The target was an MPN domain-containing protein from Alphaproteobacteria.

Target sequence: MSLVISTALLESIRTHARTAGSEECCGLLLGARESGHVAAVLPAANVAAEPRHFFEIDPAVLLRAHREARTGGPAILGHYHSHPEGNPTPSPVDAAMAQGDGEIWLLVGSNGAAQAWRAVPSGRLHGRFEPIALVEADAPPAAG

Starting minibinder sequence: DEDLEVLLFLARRRVRFSRAMGQSREAAAAFLERLYNAFSEYNEDEDDKEELLRRFRRMLRKQ

Co-folded model of the target and the binder:
């Protein structure tokens, strides 16, 4: 299983993380559930009370995305968030939040390093997460 | 109503997270208030809004 994302979309996520500075940023990954292809990124406000240490996706953004998915828009693949001073690895707090439902978790660490994870009922990390390949697409093909 | 099902799913998930982390009920209440406000901006059915509010209040009291 892979998460496939364009260079432009991944860089937009990295830019969001840089702009947020020492605070966690977050947003939604929208696209084709079966292929793991990200068609769009929907940035969200982090409405957590302590955004330097936690993220909480603005519930208005969550509701809008769910409504659009039900009415013919892209599916919600999962979300992204940043660890401004850490690794792109889910924390125990992230595991407490996760539902073992196959949601994609895309994390961006302090140096812009990105890693993708799937939340599953019995994952290797914190009993919740399995790493998945993050594939950048839409790079110009090599000559040929 | 399928919107109500989504709203209740999101609310339950958030309430469960608050309990697992030992947060006050006020943290979950703030999230539910944001959901309610977002729903209210586009839904004109007062019965739906009243039902949602009753369900949210029950979730917060019954933890």
């Amino acid at each position: 299983m892979s998460l496939v994302i364009s260079t432009a979309l991944l860089e937009s996520i990295r830019t969001h993380a840089r702009t947020a500075g020492s605070e966690e940023c977050c947003g939604l990954l929208l696209g084709a559930r079966e292929s793991g292809h990200v068609a769009a990124v929907l940035p969200a406000a982090n409405v957590a009370a302590e955004p330097r240490h936690f993220f909480e996706i603005d519930p208005a953004v969550l509701l809008r995305a769910h409504r659009e998915a039900r009415t013919g828009g892209p599916a919600i693949l999962g979300h992204y968030h940043s660890h401004p001073e850490g690794n792109p690895t889910p924390s125990p707090v992230d595991a407490a939040m996760a539902q073992g439902d196959g949601e994609i978790w895309l994390l961006v660490g302090s140096n812009g390093a990105a890693q993708a994870w799937r939340a599953v009922p019995s994952g290797r990390l914190h009993g919740r997460f399995e790493p998945i390949a993050l594939v950048e697409a839409d790079a110009p093909p090599a000559a040929g | 109503d399928e919107d109500l099902e989504v709203l209740l799913f999101l609310a339950r998930r958030r309430v469960r997270f608050s309990r697992a982390m030992g947060q006050s009920r006020e943290a979950a209440a703030a999230f539910l208030e944001r959901l309610y406000n977002a729903f209210s901006e586009y839904n004109e059915d007062e019965d739906d809004k009243e039902e949602l509010l009753r369900r949210f209040r029950r979730m917060l009291r019954k933890q």

All structures and binding effects described here were computed, and only experiments could confirm them.

## Round 1: positions 13, 31 and 38

R13Y, F31E and A38I were strongly disfavored by the calculation, and the starting design remained the running best. The binder's Arg13 had rested against target Gln99, Phe31 against target Glu56, Pro59 and Leu62, and Ala38 against target Ala60. The variant could not be placed reliably. One plausible liability was Glu31, which would bring a negative charge to a largely nonpolar patch beside the target's acidic Glu56.

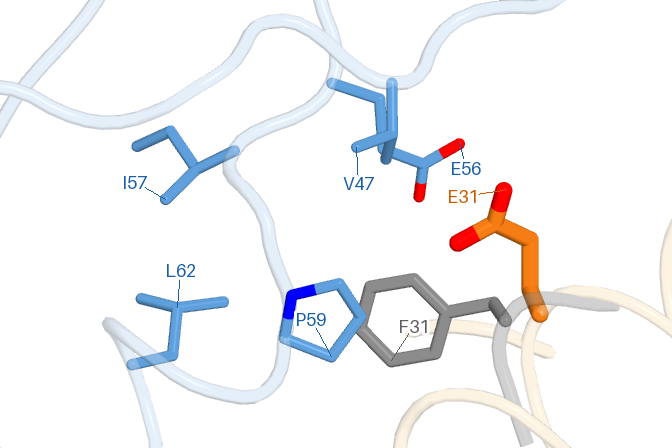
F31E, overlaid on the earlier pose near target Glu56, Pro59 and Leu62, with the old side chain gray, the new one orange and target residues blue. Only one of the repeated predictions is pictured each time, with dashes for its possible hydrogen bonds; a bond that most other predictions lack is treated as absent in the text.

## Round 2: positions 13, 31 and 34

With R13Q, F31L and R34L, the design underperformed the start in silico by a wide margin. Binder Gln13 still met target Gln99, and Leu34 still covered target Val47 and Pro59. Leu31, however, retained only target Glu56, suggesting that it could not span the surface the ring had covered. Binder Tyr42 also lost its packing on target Leu63 and its hydrogen bond to target Arg67.

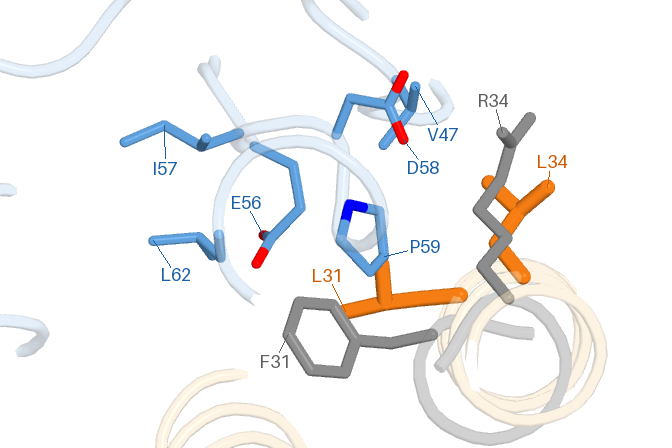
F31L and R34L beside target Val47, Glu56, Pro59 and Leu62.

## Round 3: positions 7, 34 and 42

L7Y, R34M and Y42V were predicted to be highly deleterious. No dependable binding mode emerged to show what replaced the contact of binder Arg34 with target Val47 and Pro59. Binder Leu7 and Tyr42 had both leaned on target Leu63, so enlarging one while shortening the other may have spoiled a shared hydrophobic fit.

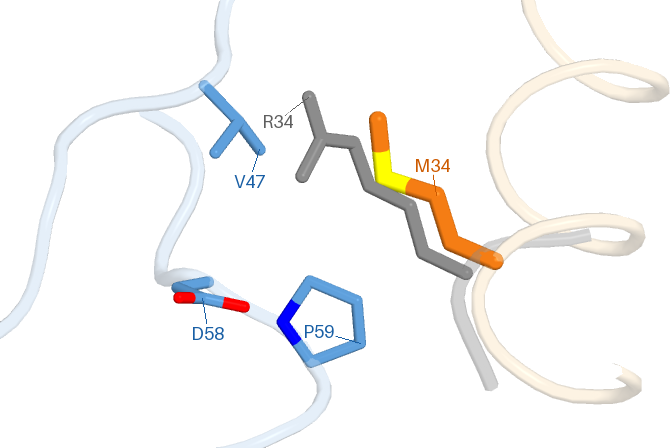
R34M near target Val47, Asp58 and Pro59.

## Round 4: positions 6, 14 and 38

The calculation heavily disfavored V6I, R14L and A38G, leaving the binder's placement uncertain. Binder Val6 had lain against target His66 and Arg70, and isoleucine was a modest enlargement. Leu14, though, could not reproduce the arginine's salt bridge to target Glu56. Gly38 removed the methyl group facing target Ala60 and may also have loosened the binder's second helix.

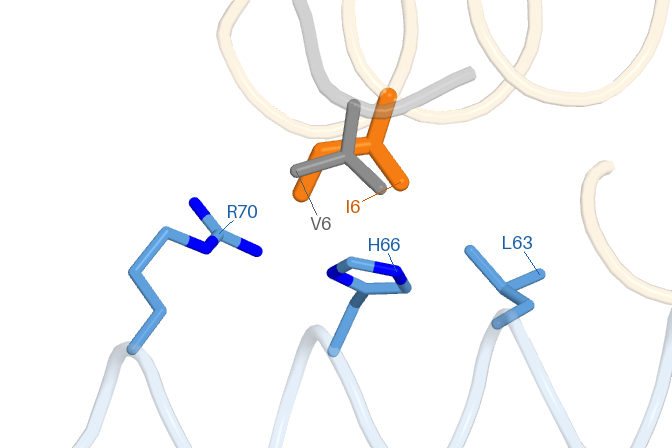
V6I near target Leu63, His66 and Arg70.

## Round 5: positions 3, 7 and 13

A variant carrying D3F, L7E and R13H badly underperformed in silico. It adopted a different pose, in which binder His13 left target Gln99 to lie against target Leu62 and hydrogen-bond to His66. Neither Phe3 nor Glu7 held a stable contact. Losing the salt bridges from binder Asp3 to target Arg67 and Arg70, along with the leucine's grip on target Leu63, probably unmoored this end of the first helix.

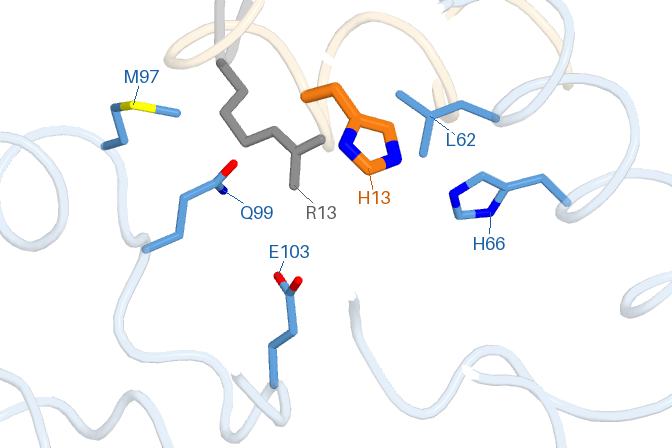
R13H among target Leu62, His66 and Gln99.

## Round 6: positions 17, 31 and 42

F17H, F31M and Y42F proved strongly deleterious in the prediction. Binder Phe17 had covered target Val93, Ala96 and Met97, but the smaller, more polar histidine kept only Met97. Met31 merely grazed target Glu56. Phe42 spread across target Ala60, Leu63, Arg64 and Arg67, with a backbone hydrogen bond to Arg67, yet this apparently did not offset the reduced packing at the other two sites.

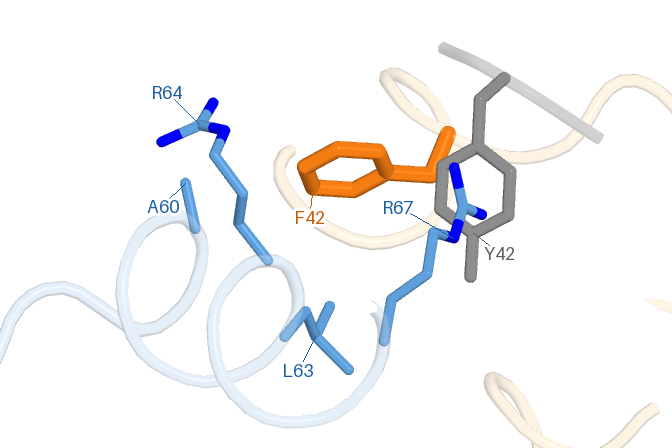
Y42F against target Ala60, Leu63, Arg64 and Arg67.

## Round 7: positions 6, 31 and 35

V6F, F31Y and L35V together outperformed the starting design in silico and became the running best. Binder Phe6 gave up the valine's contact with target Arg70 but kept His66 and reached Leu62 and Leu63. Tyr31 stayed on target Glu56 and Pro59 while releasing Leu62, and Val35 preserved the contact with target Pro59. Binder Asp3 also gained target Leu63. A ring covering the target's leucine pair was an attractive explanation, although no edit was tested alone.

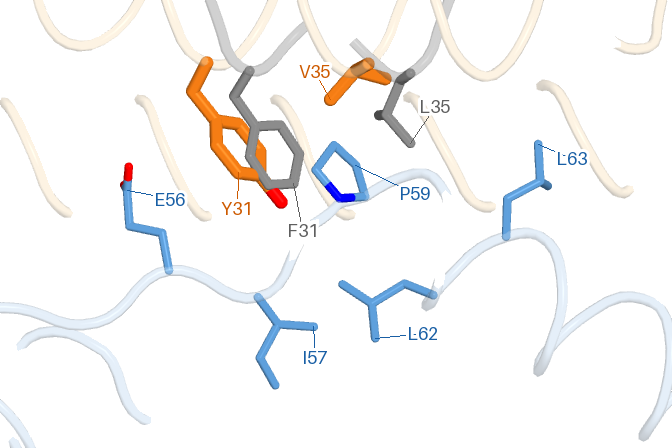
F31Y and L35V near target Glu56, Pro59 and Leu62.

## Round 8: positions 9, 10 and 34

F9R, L10A and R34K were disfavored by the calculation and were not kept. Binder Phe9 had touched target Gln99, whereas Arg9 found no lasting partner. Shortening binder Leu10 to alanine left it scarcely in reach of target Leu62. Because Lys34 maintained the packing on target Val47 and Pro59, the lost nonpolar surface on the first helix seemed the likelier cause.

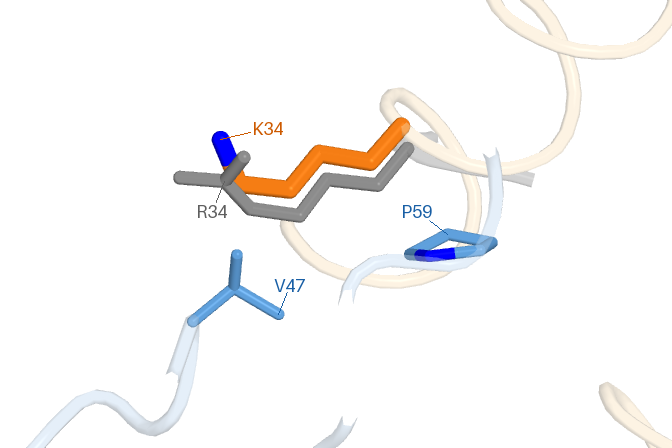
R34K beside target Val47 and Pro59.

## Round 9: positions 16, 38 and 42

The combination of R16L, A38K and Y42R fell far short of the running best in silico. Leu16 lost the arginine's faint contact with target Gln99, while Lys38 still met target Ala60. Binder Tyr42 had only brushed the target in the running best, but Arg42 placed a positive charge close to target Arg67, probably causing repulsion. Binder Tyr31 also slipped off target Glu56.

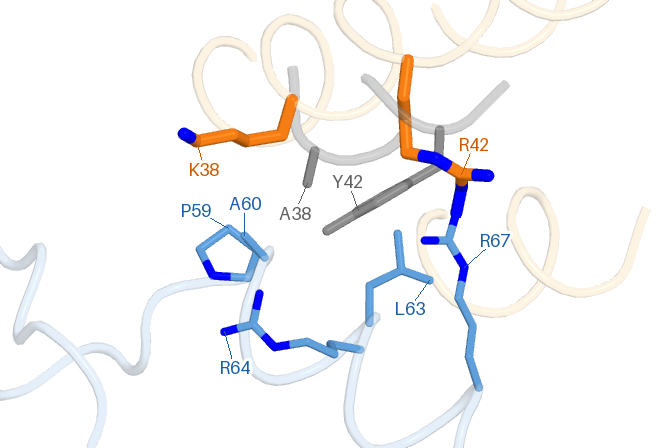
A38K and Y42R facing target Ala60, Leu63 and Arg67.

## Round 10: positions 6, 14 and 34

F6W, R14I and R34L were predicted to be severely deleterious. Binder Trp6 retained target Leu62, Leu63 and His66, and Leu34 retained target Val47 and Pro59. The clearest loss was at Ile14, which hardly reached target Glu56 and could form no salt bridge. As in round 4, removing this charge pair may have been costly, though the other edits could have contributed.

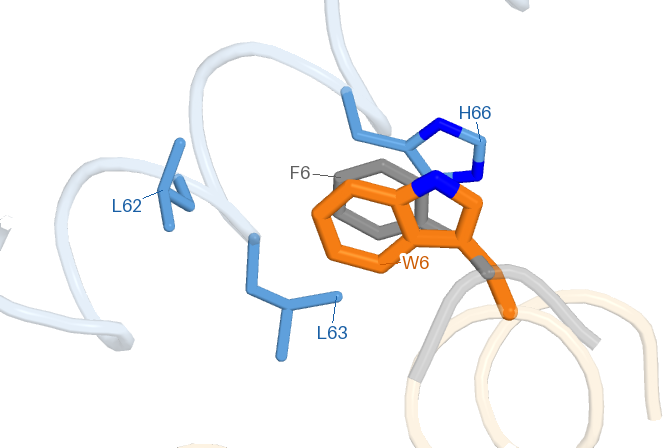
F6W against target Leu62, Leu63 and His66.

## Round 11: positions 30, 33 and 34

The calculation favored A30R, E33Q and R34H, and this variant became the running best. Binder Ala30 had made no persistent contact, but the longer arginine reached target Ala49. His34 took over the packing on target Val47 and Pro59, and Gln33, like the glutamate before it, stayed clear of the target. Binder Leu10 gained target Pro59, and Tyr31 gained target Val47. The binder may have settled more closely against this region, but the credit belonged to the three edits jointly.

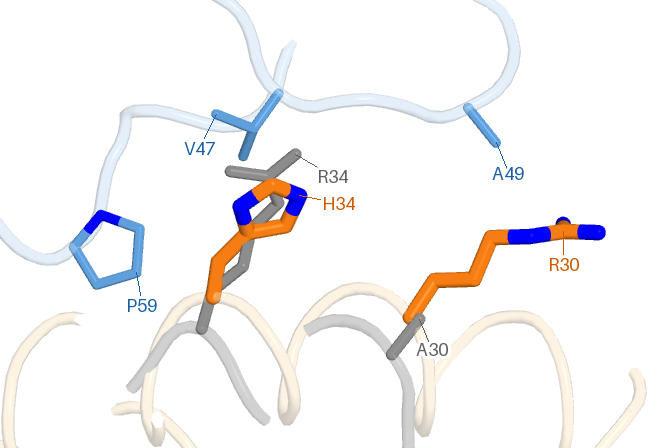
R34H and A30R beside target Val47, Ala49 and Pro59.

## Round 12: positions 3, 17 and 38

D3E, F17H and A38M underperformed sharply in silico. Despite keeping its charge, binder Glu3 formed a salt bridge with target Arg67 only, losing Arg70. His17 hydrogen-bonded to the backbone of target Met97 but again abandoned Val93 and Ala96. Met38 added target Pro59 to its contact with Ala60, while binder Leu10 lost target Pro59 and His34 lost target Val47. The bulkier methionine may have displaced those neighbors.

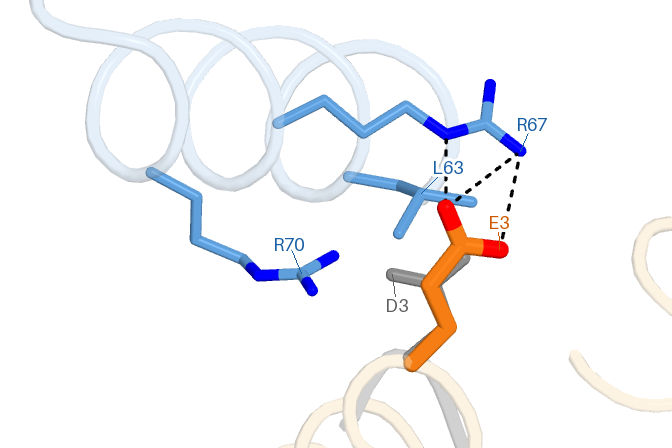
D3E near target Leu63, Arg67 and Arg70.

## Round 13: positions 4, 21 and 44

L4M, M21V and E44D were predicted to be roughly neutral, so the running best stood. Binder positions 4 and 44 had no stable target contact before or after. Met21 had only skimmed target Val93 and Ala96, and valine skimmed Ala96 alone. These peripheral sites seemed tolerant, even though binder Leu10 lost target Pro59.

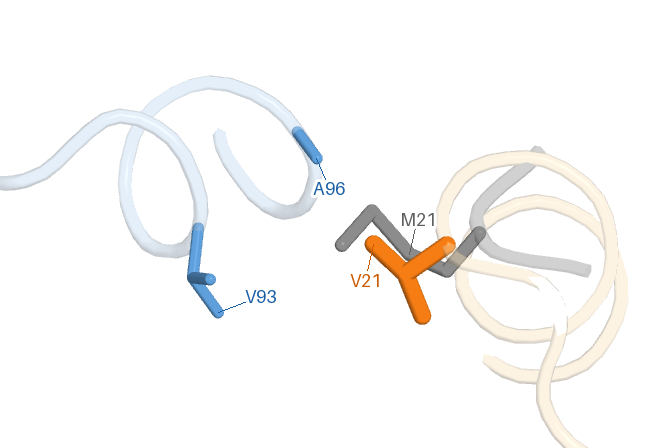
M21V near target Val93 and Ala96.

## Round 14: positions 2, 3 and 38

E2Y, D3Q and A38L were strongly disfavored by the calculation, with no trustworthy pose. The first two edits removed the binder's negative charges facing target Arg67 and Arg70, and neutral glutamine could not replace the salt bridges of Asp3. Leu38 may also have been too large for the space opposite target Ala60.

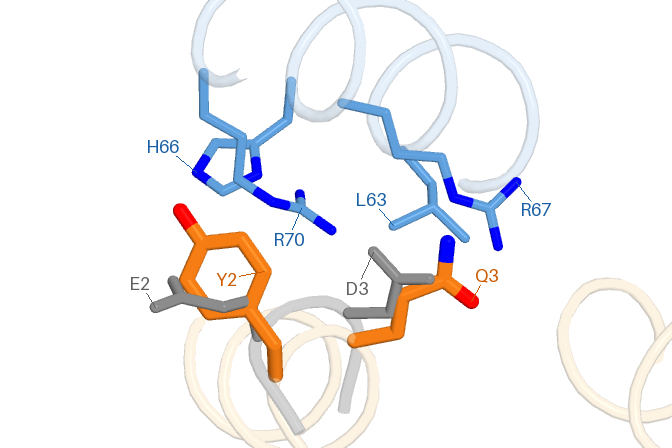
D3Q and E2Y, overlaid on the earlier pose near target Arg67 and Arg70.

## Round 15: positions 2, 7 and 34

A large deleterious effect was predicted for E2Q, L7R and H34E. The complex was too uncertain to assign new contacts. Gln2 removed a negative charge beside target Arg70, while Arg7 and Glu34 would put charges on nonpolar surfaces, at target Leu63 and at target Val47 and Pro59 respectively. Arg7 might additionally have been repelled by target Arg67.

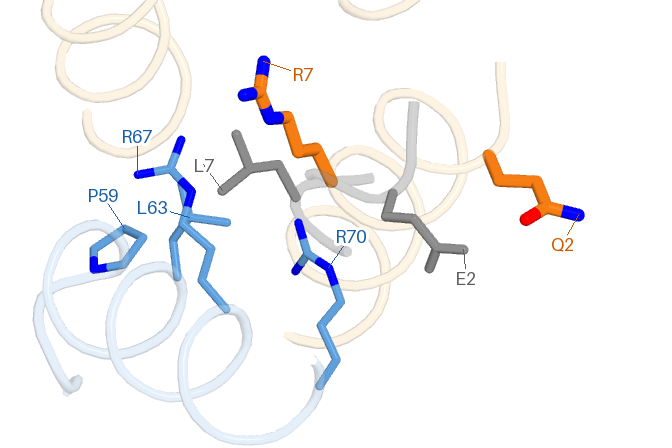
L7R and E2Q, overlaid on the earlier pose near target Leu63, Arg67 and Arg70.

## Round 16: positions 21, 41 and 59

With M21V, E41L and M59L, the design performed about as well as the running best in silico and did not replace it. Binder Val21 again grazed target Ala96, Leu41 made a marginal new contact with target Ala60, and binder position 59, in the third helix, stayed out of the interface. Target Pro59 gained binder Ala38 but lost Leu10, with little apparent net effect.

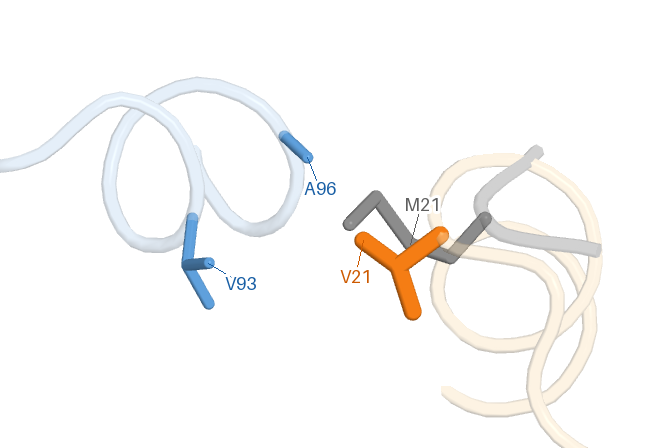
M21V alongside target Val93 and Ala96.

## Round 17: positions 6, 7 and 35

The calculation weighed heavily against F6T, L7M and V35R, and the binder found no well-defined position. Threonine was probably too small and polar to cover target Leu62, Leu63 and His66 as binder Phe6 had. Met7 altered the neighboring contact with target Leu63, and Arg35 would bring a long, charged side chain to target Pro59, where valine had fitted.

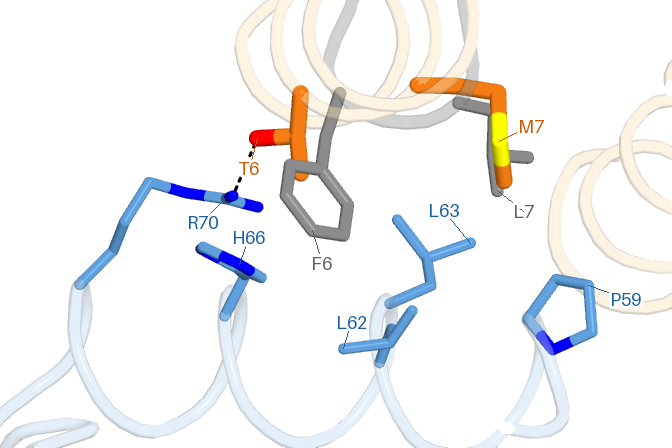
F6T and L7M near target Leu62, Leu63 and His66.

## Round 18: positions 10, 38 and 42

L10W, A38F and Y42W greatly underperformed the running best in silico. Binder Leu10 had rested on target Pro59 and Leu62, Ala38 on target Ala60, and Tyr42 on target Leu63. Three larger side chains aimed at the same target helix may have overcrowded it, although no reliable pose was available to confirm this.

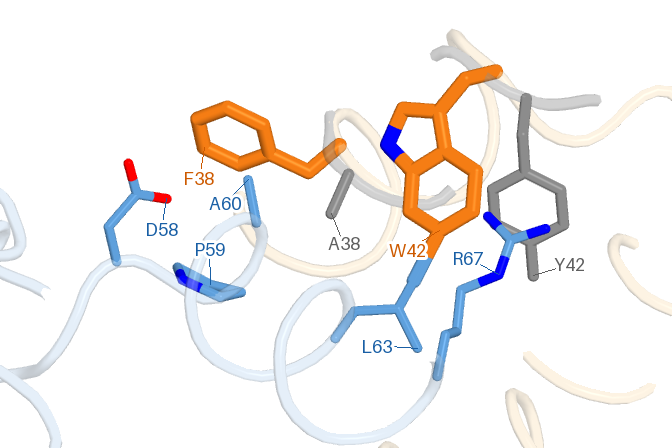
A38F and Y42W near target Pro59, Ala60 and Leu63.

## What the target wanted

The best design overall came from round 11 and carried V6F, A30R, F31Y, E33Q, R34H and L35V. It outperformed the start in silico, with a confidently predicted interface.

Final sequence: DEDLEFLLFLARRRVRFSRAMGQSREAAARYLQHVYNAFSEYNEDEDDKEELLRRFRRMLRKQ

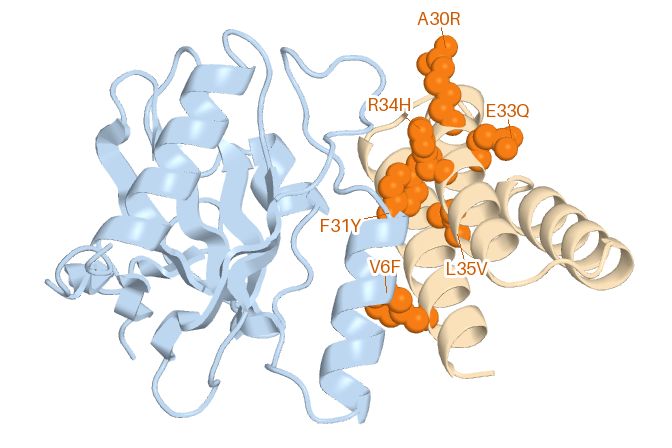
The whole final complex, with the target pale blue, the binder pale orange and side chains that differ from the start as orange spheres.

The predictions favored a hydrophobic center on target Pro59, Leu62 and Leu63, supplied by binder Phe6, Leu7, Leu10, Tyr31, Val35 and Tyr42. They also favored a small alanine at binder position 38 opposite target Ala60, and a nonpolar ring at position 17 over target Val93, Ala96 and Met97. Complementary charges flanked the center, with binder Glu2 and Asp3 facing the target's arginines and binder Arg14 paired with target Glu56. Binder Arg13 met target Gln99, while Arg30 and His34 extended the interface over target Ala49 and Val47.

The calculation disfavored designs that put charges into the hydrophobic center, removed salt bridges, set a positive charge against target Arg67, replaced the ring at binder position 31 with a nonaromatic side chain, or changed binder Ala38 or Phe17. Peripheral binder positions such as 4, 21, 41, 44 and 59 tolerated the edits tried. Because edits always came in groups, each single-position preference remained an inference.